# Substitutions in a minibinder against a Reichenbachiella DUF1697 protein

The target, a DUF1697 domain-containing protein from Reichenbachiella: MKKYVALLRGINVSGQKKIKMAELKAALEAAGLQAVQTYIQSGNVVFESEQSAAACSTCIEQVIREQWAYEVPTLVVEQERLPGIISDNPYVERGEETRKLYFCFLYEQPSSDRIQVLADADLKGDEYVLRGDVLYLCYHQGAGKTKMDNKFVESKLQVSATSRNWNTTCKLSEM

The starting design, a 75-residue minibinder: SQEGLLRRLERIIDDVEGSLTPEEAKDPRRRVREMRRRGYYPKEELQDVVEDVMGYVAEEDRGDLRELLRAIARQ

This is the structural model for those sequences.
Amino acid sequence: MKKYVALLRGINVSGQKKIKMAELKAALEAAGLQAVQTYIQSGNVVFESEQSAAACSTCIEQVIREQWAYEVPTLVVEQERLPGIISDNPYVERGEETRKLYFCFLYEQPSSDRIQVLADADLKGDEYVLRGDVLYLCYHQGAGKTKMDNKFVESKLQVSATSRNWNTTCKLSEM
Amino acid sequence: SQEGLLRRLERIIDDVEGSLTPEEAKDPRRRVREMRRRGYYPKEELQDVVEDVMGYVAEEDRGDLRELLRAIARQ
Repeated sequence: MKKYVALLRGINVSGQKKIKMAELKAALEAAGLQAVQTYIQSGNVVFESEQSAAACSTCIEQVIREQWAYEVPTLVVEQERLPGIISDNPYVERGEETRKLYFCFLYEQPSSDRIQVLADADLKGDEYVLRGDVLYLCYHQGAGKTKMDNKFVESKLQVSATSRNWNTTCKLSEM
Repeated sequence: SQEGLLRRLERIIDDVEGSLTPEEAKDPRRRVREMRRRGYYPKEELQDVVEDVMGYVAEEDRGDLRELLRAIARQ
């Protein structure tokens, strides 16, 4: 039995892909996920399962398709990875305010040529560090003004990605 | 006034921006801009934006948003 975090991409934004968290919890429990907890409306789920992360991701995506007819890319990671990801944040070491800090979780490792494409982009003063499959983001301009939104990162790196802020990532590590 | 309520919403969005993804931060700002462009801010549309923002933040950060909902309801 492993404890997982599922990050749903792009629900409950712009009146699109509306999913009530209580209904999502019930649907995932009915599908066999154990000890399901949700956190805020952004599509953060903590649960337990004997299955692999990939199998859990497929299961969650299928449940959402069947019950809501939405396509919602879903990343599943082991919860135990999060404390190390949080402590490795280079911008905390540099003393940046945590309200500027985000974790962009990549669904797979980008190729070196795509990494260079991102490195060459004009980020208008916002910063990142790539460590493994996590892009650590520092939004000096703020999340509402940044050029480095999820679609931009995916376009440059040619991999799927889902981002969460510092406070949410910390909360998910402790649930 | 509705314009005053919109300015309060914008200030609150700025205050909680670190709790929002870029997508969650940009959407309510866009909806406020669209309402301003039209010059028409129906109560229900304002409430919907406030409720979406409130759903993105932790319970302890929702106080100002609840107060704003109450102010909108009194319009």

The site combines target strand residues, including Tyr102 and Asn165, with loops around Ser14, Gln41 and Ala143. The binder meets it mainly through residues 17 to 27, which run from the end of helix 1 through a short loop into helix 2. Binder Gly55 and Tyr56, on helix 3, add hydrogen bonds to target Gln41 and Asn12. All structures and binding outcomes here are computed predictions, with no experimental measurements behind them.

## 1. Thr21Trp

The Thr21Trp form of the binder is predicted to grip the target less tightly than the starting design, which remains the current lead. In the binder's loop, Thr21 only grazes target Tyr102, Ala143 and Ser163. Tryptophan rests against target Gly10 and Asn150, but binder Glu23 loses its hydrogen bond to the Asn150 backbone, suggesting that the bulky ring displaces a useful neighbour.

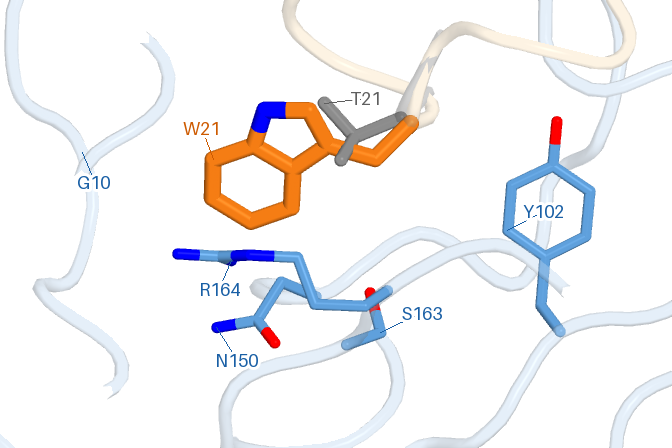
Thr21Trp near target Gly10, Tyr102 and Asn150, with the old side chain gray, the new one orange and target residues blue. Dashes in these pictures mark polar contacts in a single prediction; the text counts only contacts that most of the models share.

## 2. Glu17Lys

The Glu17Lys variant loses predicted affinity. Glu17, in helix 1, lies against target Gly142 and Ala143, hydrogen-bonds to the Gly144 backbone and bonds through its own backbone to Tyr102. Lysine exchanges all of this for contact with target Arg99. The reversed charge may suit this spot poorly, since lysine cannot accept hydrogen bonds as a carboxylate does.

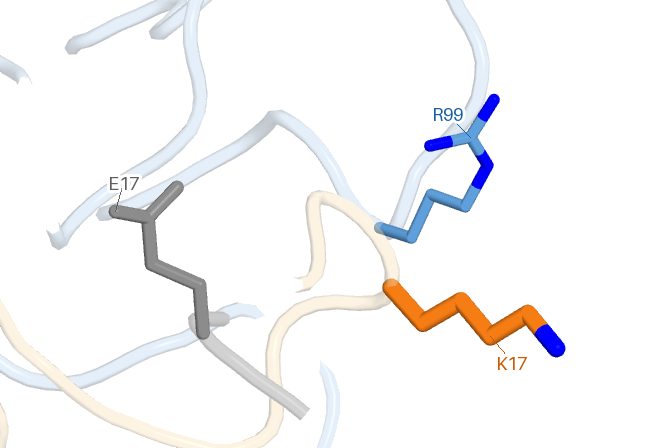
Glu17Lys beside target Arg99, with the old binder laid onto the new pose.

## 3. Glu17Tyr and Ala25Ile

With Glu17Tyr and Ala25Ile, modelled binding parallels that of the current lead, and neither substitution is kept. Tyrosine gives up the glutamate's contacts and finds no lasting partner. In helix 2, isoleucine extends alanine's contact with target Ala143 to Gly144. A gain at one position could be offsetting a loss at the other, but the pair does not separate them.

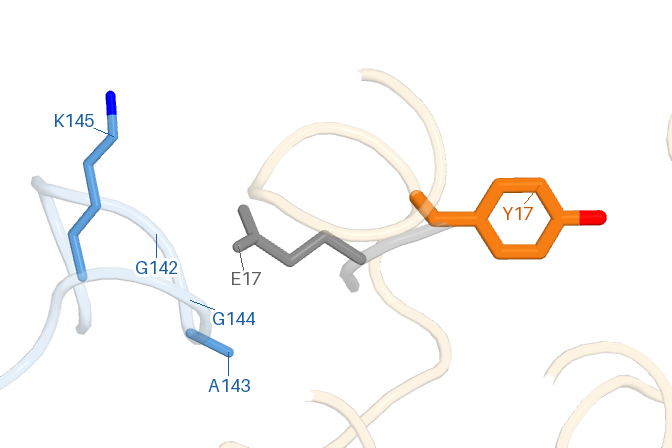
Glu17Tyr with target residues Gly142 to Lys145.

## 4. Pro22Arg and Lys26Asn

The form carrying Pro22Arg and Lys26Asn is predicted to grip the target far less tightly. In the current lead, Pro22 nestles among target Tyr102, Tyr139, Ala143, Thr146 and Asp149, while binder Lys26 forms a salt bridge with Asp149. The variant cannot be placed reliably on the target, so its contacts are unknown. Losing the compact ring, the salt bridge or both could be responsible.

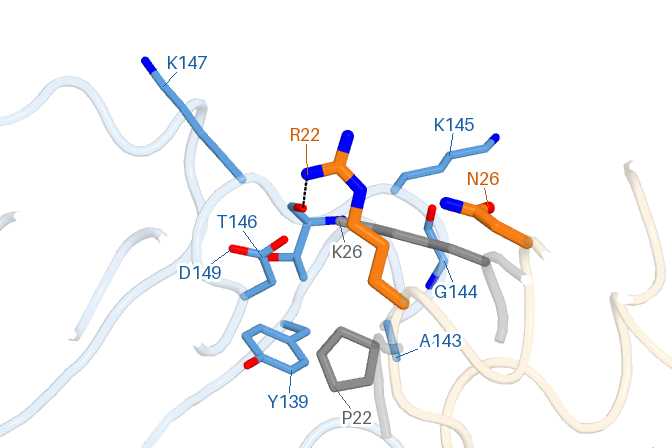
Pro22Arg and Lys26Asn with target residues including Tyr139, Thr146 and Asp149.

## 5. Leu20Gln

The Leu20Gln variant roughly keeps its predicted affinity and is not carried forward. Leu20, in the binder's loop, bonds through its backbone to target Tyr102. Glutamine instead meets target Ile40 and Ser42, hydrogen-bonds to Thr168 and pairs backbones with Asn165. Binder Glu17 meanwhile loses its hydrogen bonds, so the rearrangement appears to be an even trade.

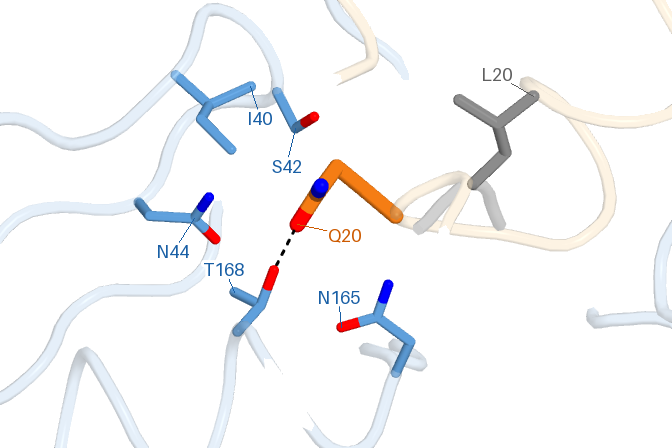
Leu20Gln with target Ile40, Ser42, Asn165 and Thr168.

## 6. Gly63Lys

The Gly63Lys variant outperforms the current lead in computed binding and takes its place. Position 63, in helix 4, makes no sustained contact with the target as either residue, so contacts do not explain the gain. Lysine favors helices more than glycine does and may steady the binder's fold.

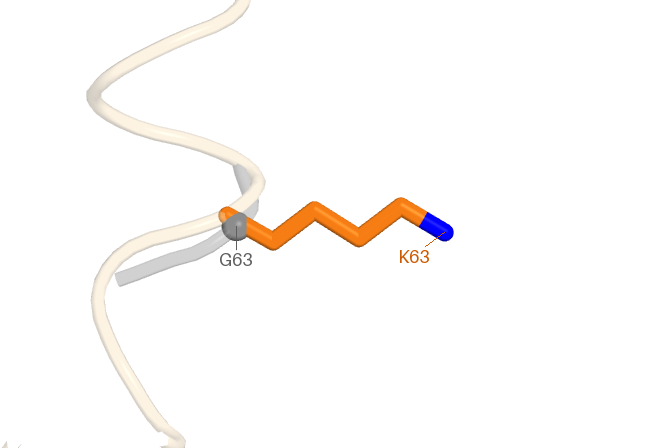
Gly63Lys, with no target residue near enough to draw.

## 7. Glu17Gln and Asp27Gly

The form with Glu17Gln and Asp27Gly is expected to grip the target less tightly than the current lead. Glutamine retains the backbone hydrogen bond to target Tyr102 but loses the glutamate's hold on Gly142 to Gly144. In helix 2, glycine removes the aspartate's hydrogen bond to target Ser14 and scarcely reaches that residue. Either loss could account for the decline.

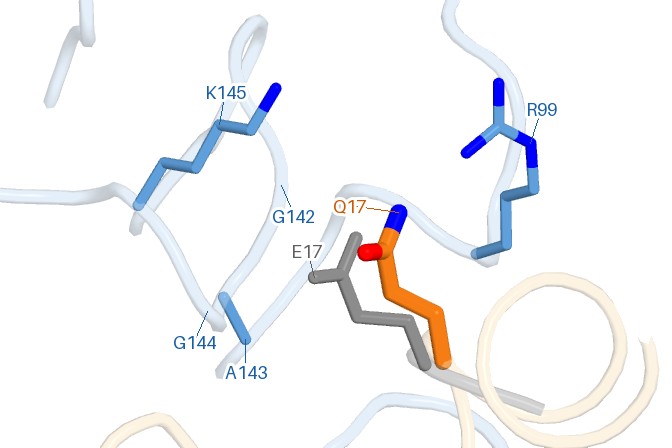
Glu17Gln with target Arg99 and Gly142 to Lys145.

## 8. Asp27Gly

The Asp27Gly variant keeps about the same predicted affinity, leaving the current lead unchanged. The bond to target Ser14 disappears again. As in trial 7, binder Ala25 and Lys26 also lose contacts with the target loop around Gly144. These losses seem tolerable, which points to Glu17Gln as the likely liability in that pair.

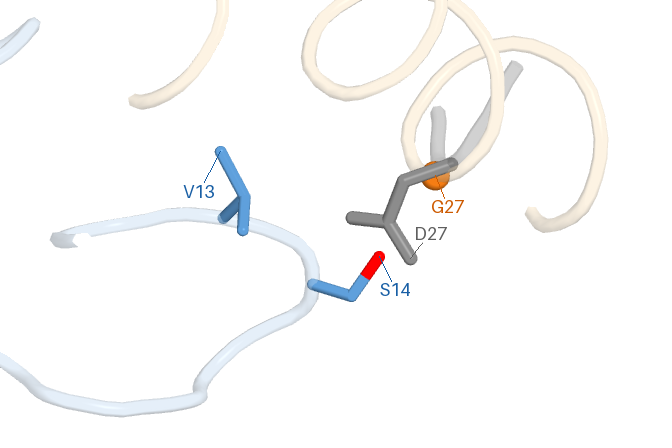
Asp27Gly beside target Val13 and Ser14.

## 9. Ala25Asp

The Ala25Asp variant's modelled binding parallels that of the current lead, and it is not adopted. Contact at position 25 shifts from target Ala143 to Gly144, and binder Glu17 trades its packing against Ala143 for a hydrogen bond to that residue's backbone. The new carboxylate finds no polar partner, which may be why it adds nothing.

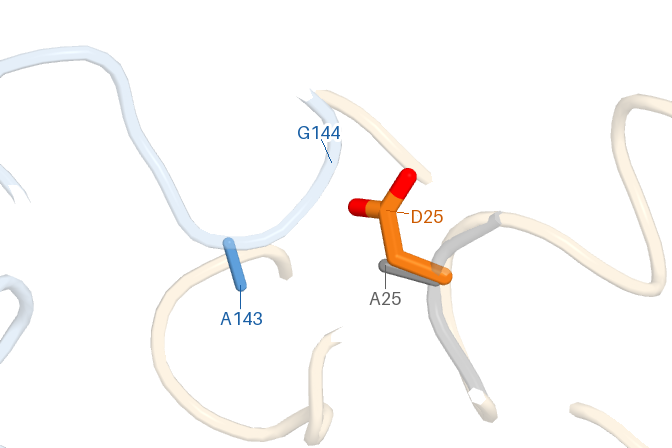
Ala25Asp beside target Ala143 and Gly144.

## 10. Ala25Val

The Ala25Val variant gains predicted affinity and becomes the current lead, retaining Gly63Lys. Valine sits against target Ala143 as alanine does, and the backbone of binder Gly18 gains a hydrogen bond to target Tyr102, although binder Lys26 and Asp27 shed some contacts. A somewhat larger nonpolar group may fit the Ala143 methyl better, consistent with possible compensation by isoleucine in trial 3.

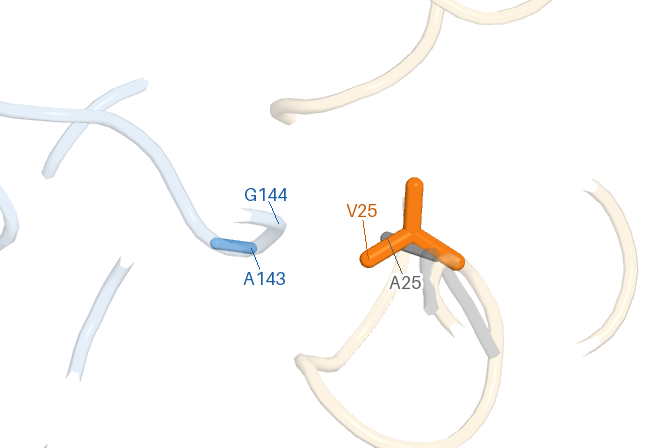
Ala25Val beside target Ala143 and Gly144.

## 11. Arg70Lys

The Arg70Lys form is predicted to grip the target about as tightly as the current lead, so arginine stays. Neither side chain engages the target from this helix 4 position, and the exchange preserves the positive charge.

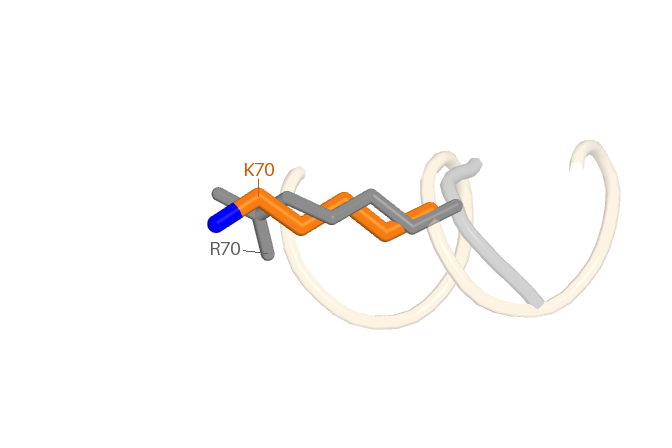
Arg70Lys, with no target residue near enough to draw.

## 12. Asp15Glu and Ser19Asp

The variant with Asp15Glu and Ser19Asp outperforms the current lead in computed binding, and both helix 1 substitutions are carried forward. Position 15 has no persistent target contact before or after. At position 19, aspartate keeps serine's backbone hydrogen bond to target Asn165 and adds a bond to Asn167, whose amide can donate to a carboxylate. That is a plausible source of the gain, though neither substitution is tested alone.

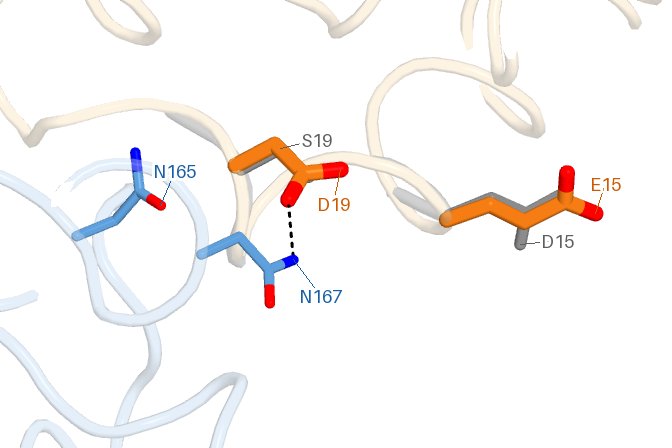
Ser19Asp and Asp15Glu, with target Asn165 and Asn167.

## 13. Glu17His and Glu24Ile

The form with Glu17His and Glu24Ile is predicted to grip the target far less tightly. Histidine keeps contact with target Tyr102 and Gly142 and bonds to Arg99, but releases Ala143 and Gly144. In helix 2, isoleucine cannot reproduce the hydrogen bond from Glu24 to target Ser42 and only brushes Val13 and Ser42. This trial alone cannot divide the cost between them.

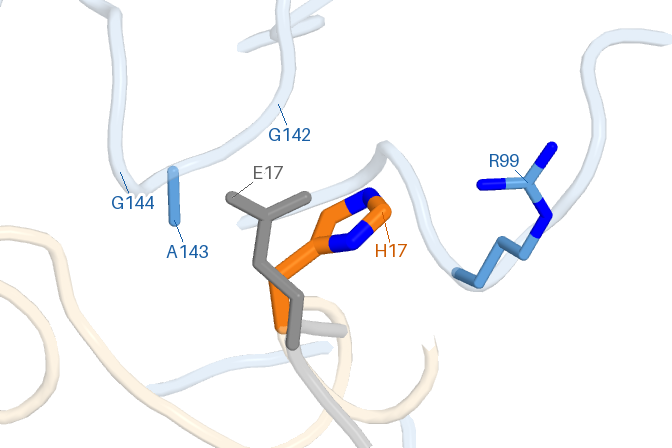
Glu17His with target Arg99 and Gly142 to Gly144.

## 14. Glu23Arg and Gly55Ala

The variant with Glu23Arg and Gly55Ala loses much of its predicted affinity. Arginine removes a close approach of like charges with target Asp149, but gives up the bond to the Asn150 backbone and leans on Val13. Alanine preserves glycine's backbone pairing with target Gln41 and adds packing there. Elsewhere, binder Glu24 and Asp52 lose their bonds to target Ser42 and Gln41, so either larger side chain may be disturbing the fit.

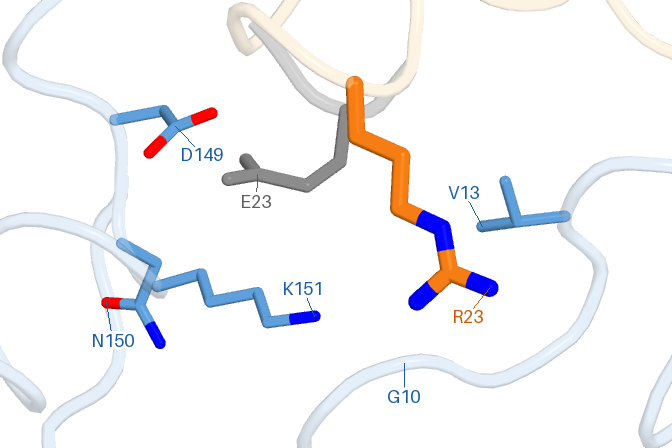
Glu23Arg with target residues including Val13, Asp149 and Asn150.

## 15. Glu24Ile

The Glu24Ile variant underperforms the current lead in modelled binding by a wide margin. The hydrogen bond to target Ser42 again gives way to glancing contact, and the backbone of binder Asp52 again loses its bond to target Gln41. This substitution alone is enough for a large loss like that in trial 13, probably because a nonpolar side chain cannot partner the serine hydroxyl.

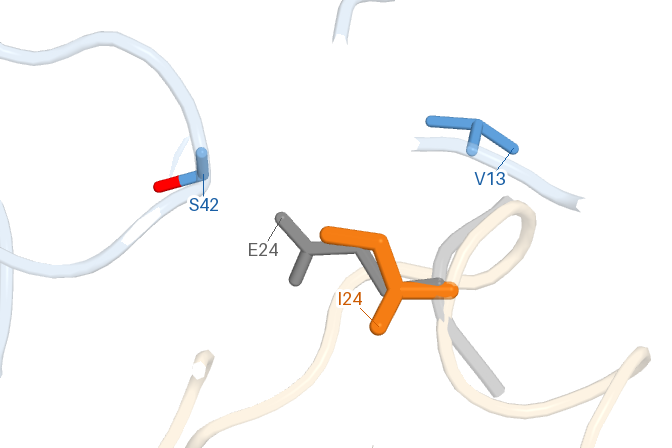
Glu24Ile beside target Val13 and Ser42.

## 16. Pro22Ile and Ala58Gln

The form with Pro22Ile and Ala58Gln is expected to grip the target far less tightly. Isoleucine touches target Tyr102, Tyr139 and Asp149 but lacks proline's contacts with Ala143 and Thr146, and binder Glu23 loses its bond to target Asn150. In a binder loop, Gln58 settles against target Tyr39 and Ile40, which alanine hardly reaches. Together with trial 4, this suggests that proline's rigid ring matters, although it is never replaced alone.

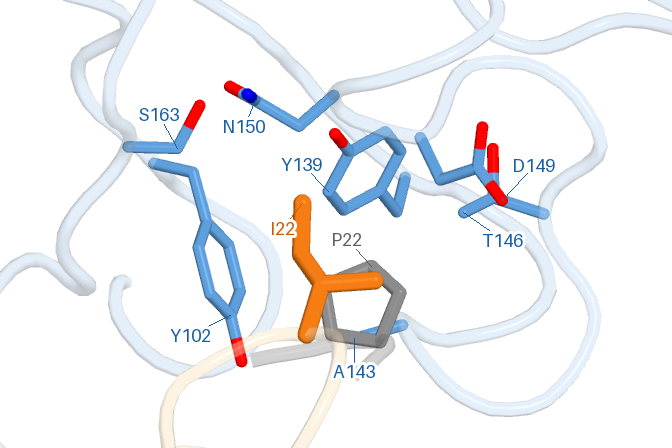
Pro22Ile with target residues including Tyr102, Tyr139 and Asp149.

## The final design and what the target favors

The best design is the lead from trial 12, carrying Asp15Glu, Ser19Asp, Ala25Val and Gly63Lys. Its predicted binding is far better than that of the starting design, and its interface is modelled with confidence.

Final sequence: SQEGLLRRLERIIDEVEGDLTPEEVKDPRRRVREMRRRGYYPKEELQDVVEDVMGYVAEEDRKDLRELLRAIARQ

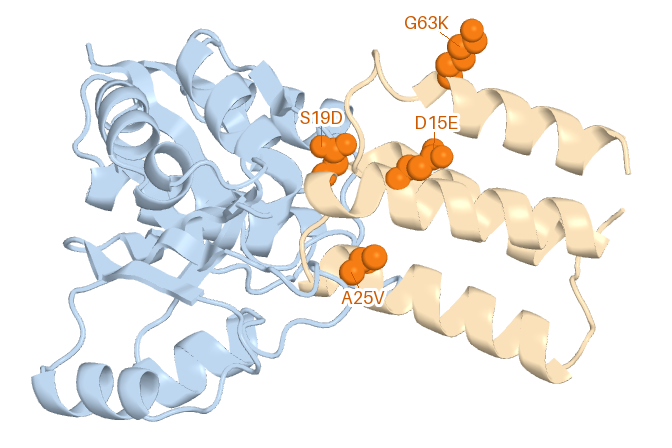
The final complex, with the target pale blue, the binder pale orange and side chains that differ from the start as orange spheres.

The predictions favor a binder whose residues 17 to 20 offer backbone hydrogen bonds to target Tyr102 and Asn165, while helix 3 bonds to target Gln41. The clearest side-chain preference is at binder position 24, for a hydrogen-bond partner such as glutamate facing target Ser42. Valine is favored at binder position 25, against target Ala143. At binder position 17, glutamate is preferred to lysine and probably glutamine, though tyrosine is tolerated alongside Ile25.

Paired substitutions give less certain support to binder Asp19 facing target Asn167, to compact Pro22 against target Tyr139, and to Glu23 bonding to the target's Asn150 backbone. Away from the interface, lysine is favored over glycine at binder position 63, while positions 20, 27 and 70 tolerate the single substitutions tried. The predictions argue against a bulky ring at binder position 21, lysine at 17 and a nonpolar residue at 24, and more generally against adding contacts at the cost of the hydrogen bonds to target Gln41, Ser42 and Asn150.